User: How does a nanobody grip a site that mixes charged side chains, exposed strand backbone and small hydrophobic patches? The target is a GNAT family N-acetyltransferase.

Target sequence: METHRNESEPLIDVAALSADTRYRLVRFRGHGTEPLDEQEFRAEAGRFFPAIDLDDPEQVHWADHPWEWPAWRPGEA

Starting nanobody: QLQLVESGGGLVQAGGSMRLSCAASRNHVIFSMGWHRQAPGKQRELVAKIARGIIDYADSVKGRFTISRDNTKNTVYLQMNSLKVEDTAVYYCAARLSGTAPDYWGQGTQVTVSS

Predicted starting complex, target first:
């Protein structure tokens, strides 16, 4: 009977890219979900998880398009 | 610099309801506000958070607790319904001024749920 997976839950989950916003939804284990740009993502990840390796797929799960954010230009919003 | 003032805690019977309030210093745009709790002998855990209009709840409180915000007062509320003894904890308000800023914390308010 298959009921569970043994893999560790990642520390960070980044939701799928959406053209409707300049942010991605980022879930931090123990700290909740926030809509962030890339600069904010890097800052918060390091603050919440000082030893994290952001390029480790076991620690950071990307729903799609790793390290991509929607295009945004100042003054257009 | 940012000050957070919690209110609304106290004693309540299991199955009951309680509302917490947290007011922040005026004239600040606040990136996120939310609630954490710490039960005796346990680590502090997220309860609910609002950030840029996105609301998140801990699984243990979904459907029972509701977080909301009054834009005119920089105040966040936590409506707690169907309270359980397991909800007994000190509840802390938390806020951040920007996505790169550290958290500011209130002093905490005790919530005690009796059977």
């Amino acid at each position: 009977m298959e009921t569970h997976r043994n893999e560790s839950e990642p520390l960070i989950d980044v939701a799928a890219l959406s053209a409707d916003t300049r942010y991605r939804l980022v879930r931090f284990r123990g700290h909740g979900t926030e809509p962030l740009d890339e600069q904010e993502f890097r800052a918060e990840a390091g603050r919440f998880f000082p030893a994290i390796d952001l390029d480790d797929p076991e620690q950071v799960h990307w729903a799609d398009h790793p390290w991509e954010w929607p295009a945004w230009r100042p003054g257009e919003a | 610099q940012l000050q957070l003032v919690e209110s609304g805690g106290g004693l309540v019977q299991a199955g009951g309801s309680m509302r917490l309030s947290c007011a922040a210093s005026r004239n600040h745009v606040i990136f996120s506000m939310g609630w954490h709790r710490q039960a005796p002998g346990k680590q502090r855990e997220l309860v609910a958070k609002i950030a840029r209009g996105i609301i998140d709840y801990a699984d243990s409180v979904k459907g029972r607790f509701t977080i909301s915000r009054d834009n005119t007062k920089n105040t966040v509320y936590l409506q707690m319904n169907s309270l359980k003894v397991e909800d007994t904890a000190v509840y802390y308000c938390a806020a951040r001024l920007s996505g790169t800023a550290p958290d500011y914390w209130g002093q905490g308010t005790q919530v005690t749920v009796s059977s």

Reply: It has to repay the cost of displacing water from polar groups while fitting against the nonpolar ones. All structures and outcomes here are computed predictions, and none comes from an assay.

Initially, the binder's CDR2 loop lies along the target's strand from His31 to Leu36, CDR1 sits beside it, and CDR3 faces the target's helical Glu40, Ala43, Glu44 and Arg47. Numbering is sequential along each chain, with no antibody scheme, and swaps always refer to the binder.

User: What does Gly99Val do in CDR3?

Reply: Gly99Val is predicted to boost binding. Glycine only grazes target Glu40 and Glu44, whereas valine rests against both and against Leu36, and its backbone hydrogen-bonds to target Arg47. A compact side chain probably fills empty space, outweighing the lost contacts of binder Phe31 with target Leu36 and binder Ala51 with target Glu34. This candidate becomes the working design.

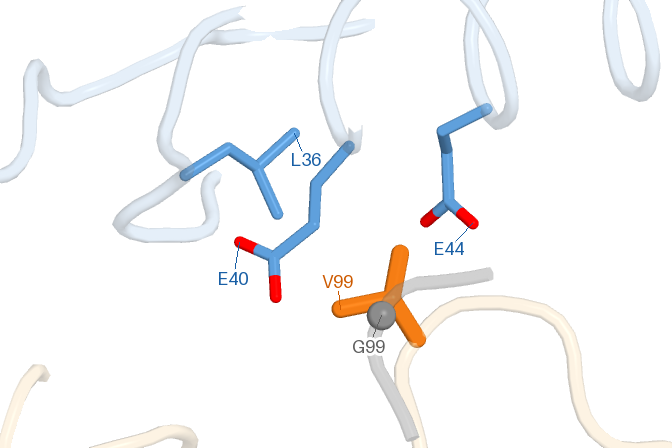
Gly99Val with target Leu36, Glu40 and Glu44, showing the old residue in gray, the new one in orange and the target's in blue. In every panel, a dashed line is a polar contact in that particular model; the description keeps to bonds found in a majority of the models.

User: What about histidine at that position?

Reply: With Val99His, predicted binding is reduced. Valine's packing against target Leu36, Glu40 and Glu44 gives way to a complex with no reliable geometry. The larger, more polar ring may fit this space poorly, so Val99 stays.

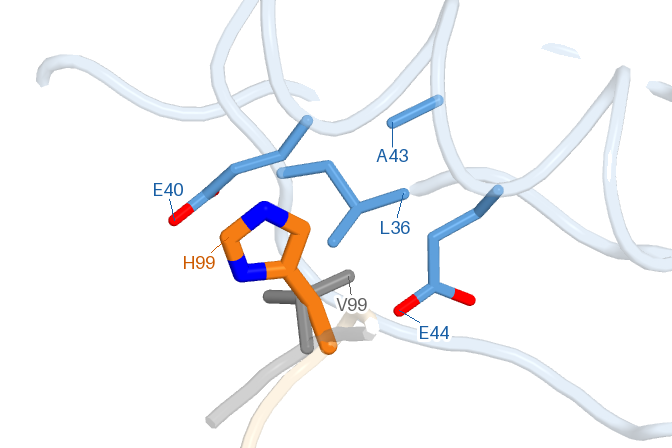
Val99His with target Leu36, Glu40, Ala43 and Glu44.

User: How does Lys49Arg fare in CDR2?

Reply: This candidate is predicted to bind far worse. Lysine forms a salt bridge with target Glu34 and a hydrogen bond to the backbone of target His31, while the arginine version cannot be placed with confidence. Both are positive, which suggests that shape matters alongside charge. Lys49 is kept.

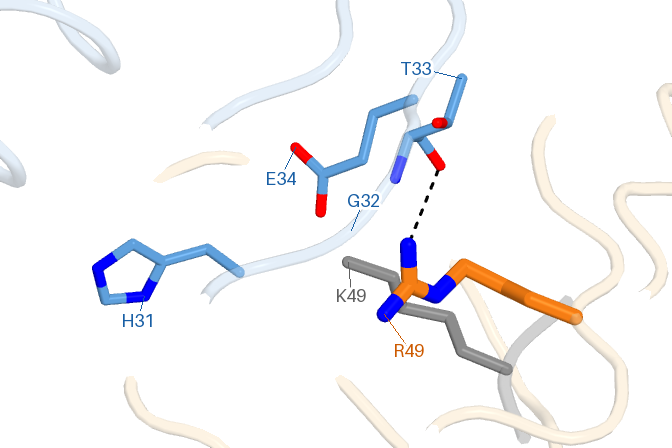
Lys49Arg beside target His31, Gly32, Thr33 and Glu34.

User: And Ile54Phe, in the same loop?

Reply: Ile54Phe is predicted to stabilize the complex. Phenylalanine keeps isoleucine's contacts with target Leu25 and Pro35 and also reaches Thr33, so the broad ring probably covers this patch more fully. A close approach between like charges, binder Arg52 and target Arg22, also disappears. Phe54 joins Val99 in the working design.

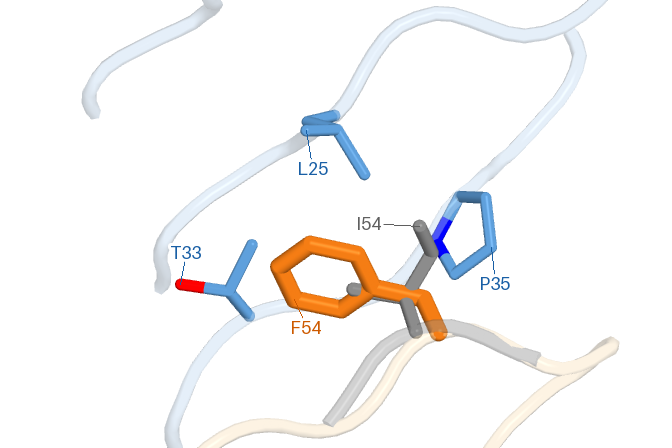
Ile54Phe with target Leu25, Thr33 and Pro35.

User: What happens with Arg96Ala in CDR3?

Reply: Predicted binding is sharply reduced. Arginine pairs with target Glu34 and Glu44, despite lying near the target's positive Arg47. Alanine can form neither salt bridge, and no dependable binding arrangement emerges. The attraction apparently outweighs the nearby repulsion, and Arg96 remains.

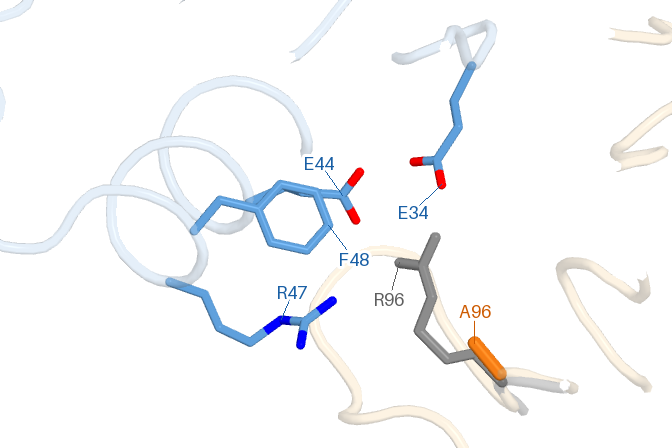
Arg96Ala laid onto the earlier design's pose, with target Glu34, Glu44, Arg47 and Phe48.

User: How about Ala101Gln, further along CDR3?

Reply: Predicted binding is essentially unchanged. Alanine and glutamine each merely brush target Arg47, so the longer polar side chain seems to find no useful partner. The working design keeps Ala101.

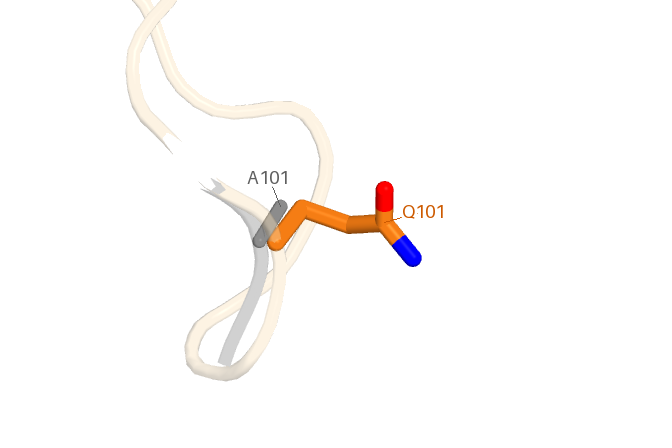
Ala101Gln, with no target residue near enough to draw.

User: What does Arg52Ile do in CDR2?

Reply: It is predicted to destabilize the complex greatly. Arginine lies against target Tyr23 and Pro35, hydrogen-bonds to that proline's backbone and forms a salt bridge with target Glu40. With isoleucine, the binder's placement is uncertain. A hydrocarbon could offer packing but neither polar interaction, which may explain the loss. Arg52 stays.

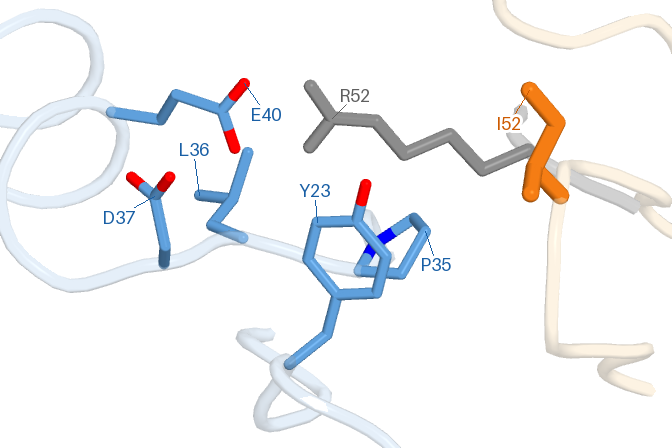
Arg52Ile with target Tyr23, Pro35, Leu36, Asp37 and Glu40.

User: What about Lys49Arg now that Phe54 is present?

Reply: Lys49Arg is predicted to diminish binding here too, though less severely. Arginine keeps the salt bridge with target Glu34, but its hydrogen bond goes to the target backbone at Thr33 instead of His31. Binder Phe54 and Asp56 lose their contacts with target Thr33. Meanwhile, binder Phe31 and Ala51 meet target Pro35, and Phe54 meets target Thr21. The bulkier charged tip seems to shift the binder along the strand, so lysine is retained.

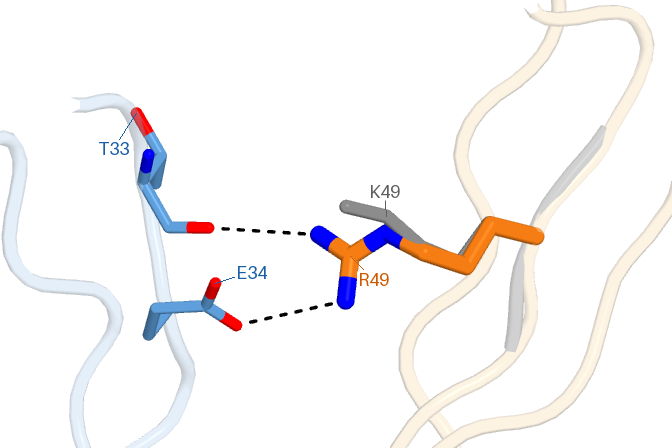
Lys49Arg with target Thr33 and Glu34, the old binder laid onto the new pose.

User: How does Phe31Arg fare in CDR1?

Reply: Predicted binding is improved. Phenylalanine simply leans on target Glu34, whereas arginine forms salt bridges with target Glu34 and Glu44 and packs against Leu36 and Glu44. A long, positive side chain plausibly suits this acidic spot better than a neutral ring.

CDR3 adjusts too. Binder Asp103 gains a salt bridge with target Arg47, binder Arg96 settles against that arginine and gives up target Glu34, and binder Val99 trades target Leu36 for Ala43. In CDR2, Lys49 loses its packing against target Glu34 but keeps the salt bridge. The working design now carries Arg31, Phe54 and Val99.

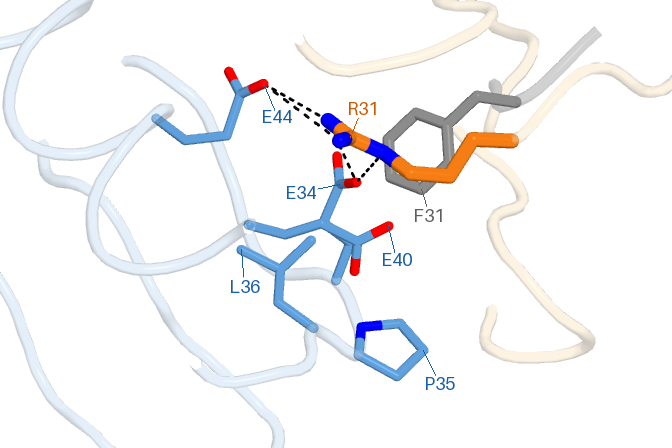
Phe31Arg with target Glu34, Pro35, Leu36, Glu40 and Glu44.

User: And Arg31Met?

Reply: That candidate is predicted to bind much worse. Methionine only skims target Glu34, losing both salt bridges and the packing against target Leu36 and Glu44. Binder Arg96 regains target Glu34, apparently without making up the difference. Length without charge seems insufficient, and Arg31 stays.

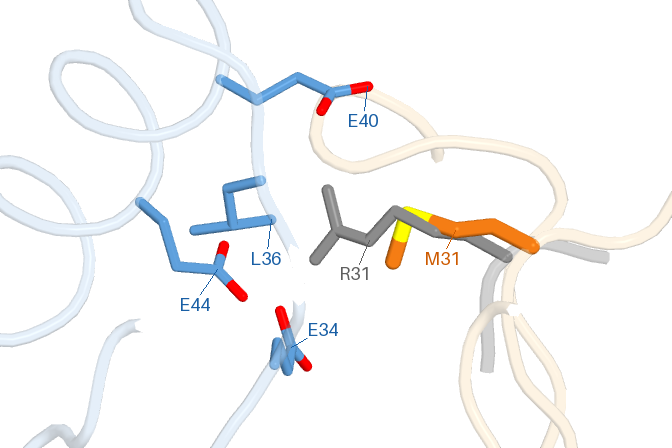
Arg31Met with target Glu34, Leu36, Glu40 and Glu44.

User: What about a polar residue there, with Arg31Asn?

Reply: Arg31Asn is predicted to diminish binding greatly. Asparagine makes no lasting target contact, probably because it is too short, as well as uncharged, to link target Glu34 and Glu44. As with methionine, binder Ala51 loses target Glu34 and binder Val99 trades target Ala43 for Glu44. Arginine is kept.

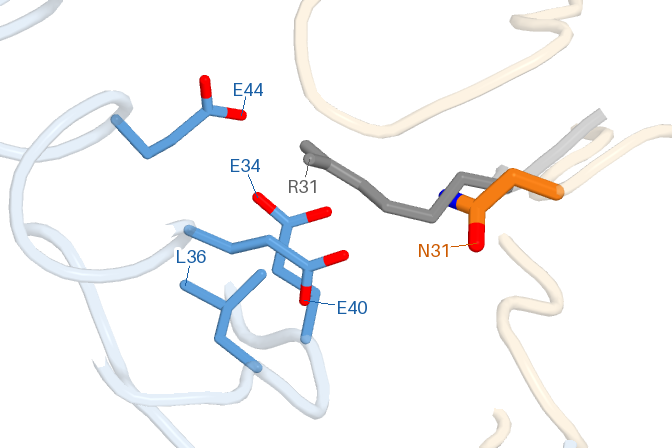
Arg31Asn with target Glu34, Leu36, Glu40 and Glu44.

User: What does Arg96Tyr do in CDR3?

Reply: It is predicted to destabilize the complex severely. In the working design, arginine pairs with target Glu44 and lies against target Arg47; the tyrosine candidate has no trustworthy pose. Since both a small and a large neutral replacement fare badly, positive charge is the likely requirement. Arg96 remains.

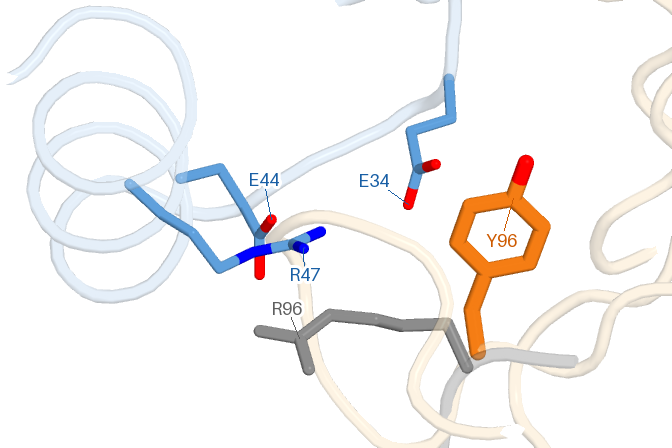
Arg96Tyr laid onto the earlier design's pose, with target Glu34, Glu44 and Arg47.

User: How about Asp103Trp in that loop?

Reply: Predicted binding is greatly reduced. Aspartate forms a salt bridge with target Arg47, while tryptophan leaves the binding mode unresolved. Lost charge, added bulk or both could be responsible. The working design keeps Asp103.

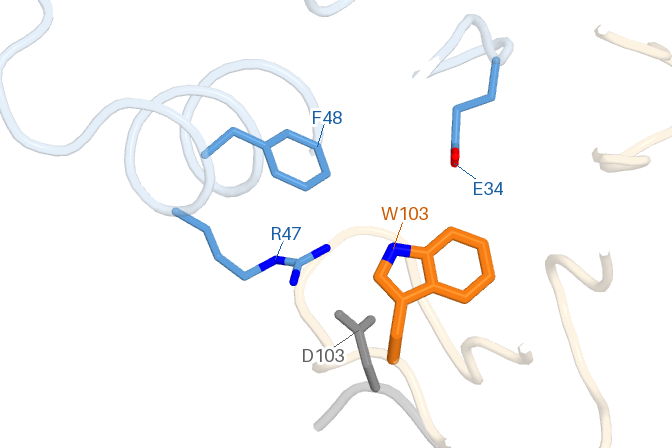
Asp103Trp laid onto the earlier design's pose, with target Glu34, Arg47 and Phe48.

User: What happens with Ala51Val in CDR2?

Reply: This candidate is predicted to bind far worse. Valine keeps alanine's contact with target Glu34 and adds Pro35. However, binder Arg31 loses its hold on target Leu36 and Glu44, including that salt bridge, and binder Arg52 comes near the like-charged target Arg22. Extra local packing appears to cost more valuable interactions elsewhere, so Ala51 stays.

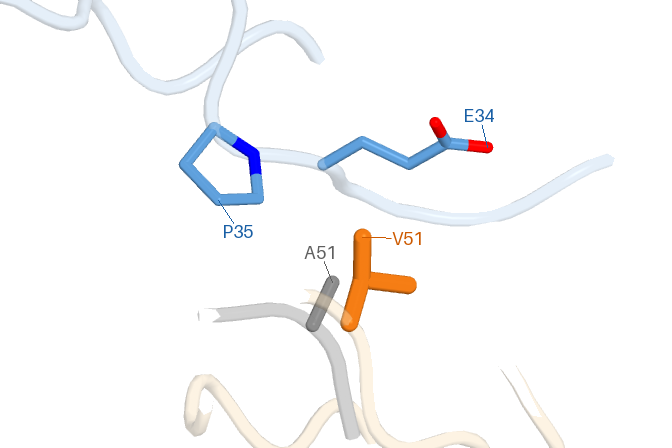
Ala51Val with target Glu34 and Pro35.

User: And Arg52Tyr next door?

Reply: Arg52Tyr is predicted to diminish binding steeply. Arginine here hydrogen-bonds to target Tyr23 and the Pro35 backbone, packs against both residues and pairs with target Glu40. Tyrosine yields no convincing arrangement. Together with the isoleucine candidate, this suggests that the site needs arginine's combination of reach, hydrogen-bond donors and charge. Arg52 is retained.

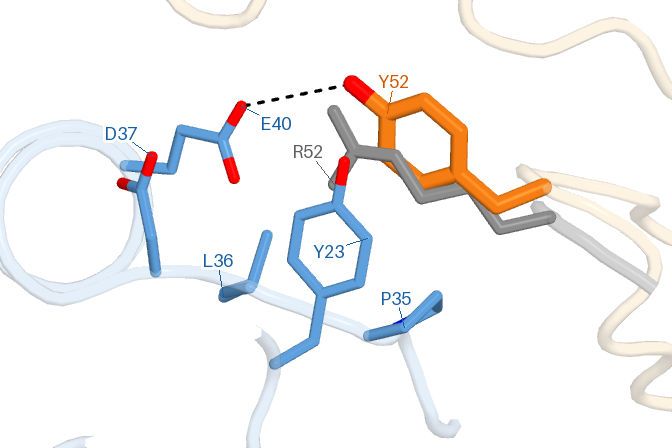
Arg52Tyr with target Tyr23, Pro35, Leu36, Asp37 and Glu40.

User: How does Phe54Thr fare?

Reply: Predicted binding is much reduced. Threonine still touches target Leu25 and Pro35 but loses Thr33. Isoleucine has those same two partners and also trails phenylalanine, consistent with this patch rewarding a broad nonpolar surface. Phe54 stays.

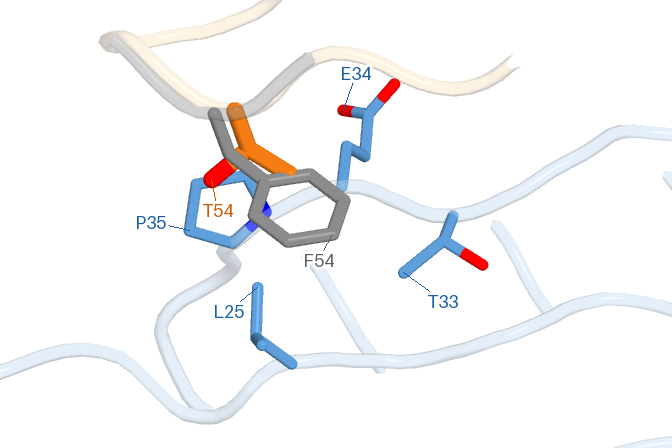
Phe54Thr with target Leu25, Thr33, Glu34 and Pro35.

User: What about Ala51Arg?

Reply: It is predicted to destabilize the complex substantially. Alanine sits against target Glu34, but arginine, despite its complementary charge, leaves the binder without a well-defined position. Taken with valine, this points to limited room. Ala51 is kept.

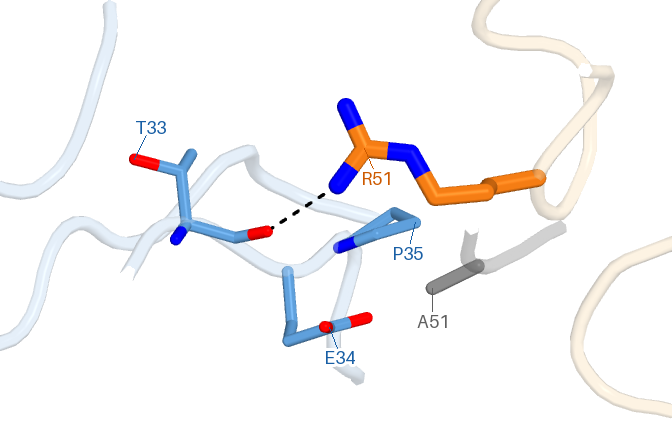
Ala51Arg with target Thr33, Glu34 and Pro35.

User: What does Asp56His do in CDR2?

Reply: The candidate is predicted to bind far worse. Aspartate rests against target Thr33 and hydrogen-bonds to its backbone, whereas histidine gives no reliable model of the complex. The ring may be unable to reproduce that short polar link, though a charge effect is also possible. Asp56 remains.

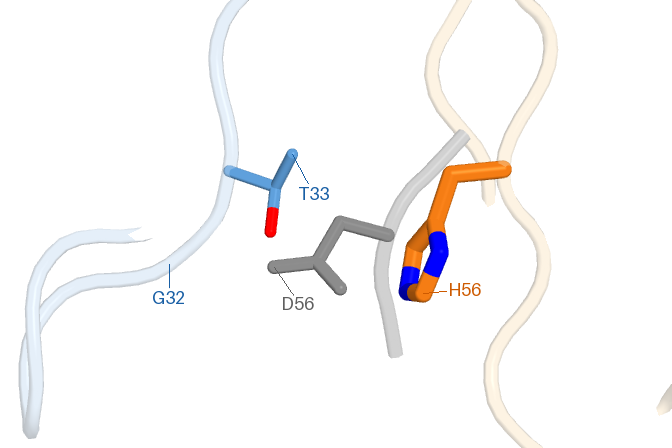
Asp56His with target Gly32 and Thr33.

User: Which design comes out best overall?

Reply: It is Phe31Arg + Ile54Phe + Gly99Val, which is predicted to bind far better than the start. Confidence in its modelled interface is moderate.

Its sequence: QLQLVESGGGLVQAGGSMRLSCAASRNHVIRSMGWHRQAPGKQRELVAKIARGFIDYADSVKGRFTISRDNTKNTVYLQMNSLKVEDTAVYYCAARLSVTAPDYWGQGTQVTVSS

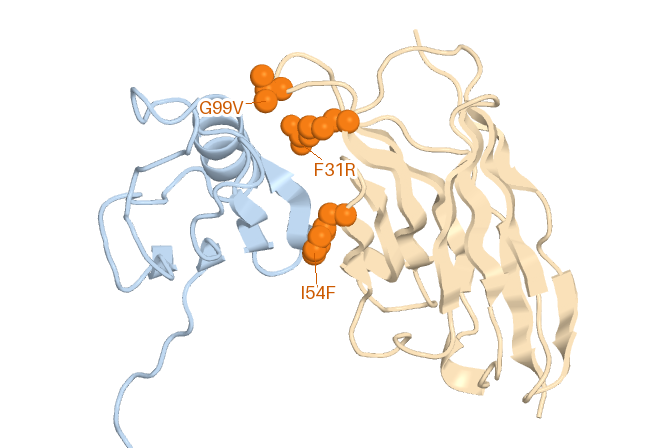
The whole complex, with the target in pale blue, the binder in pale orange and the Phe31Arg + Ile54Phe + Gly99Val side chains as orange spheres.

User: What does this target want from a binder?

Reply: The predictions favor well-placed positive charges facing its glutamates: binder Arg31 between target Glu34 and Glu44, Lys49 at target Glu34, Arg52 at target Glu40 and Arg96 at target Glu44. Binder Asp103 supplies the opposite charge for target Arg47, while binder Lys49, Arg52 and Asp56 hydrogen-bond to the target's strand backbone.

For packing, they favor a broad aromatic ring at binder position 54 over target Leu25, Thr33 and Pro35, a compact valine at binder position 99 against the helix, and a small alanine at binder position 51. Binder position 101 accepts alanine or glutamine.

On the binder, they disfavor neutral replacements for the interface arginines, arginine at 49, rings in place of either aspartate, threonine at 54, histidine at 99 and added bulk at 51. Even a complementary charge appears to help only where its side chain fits.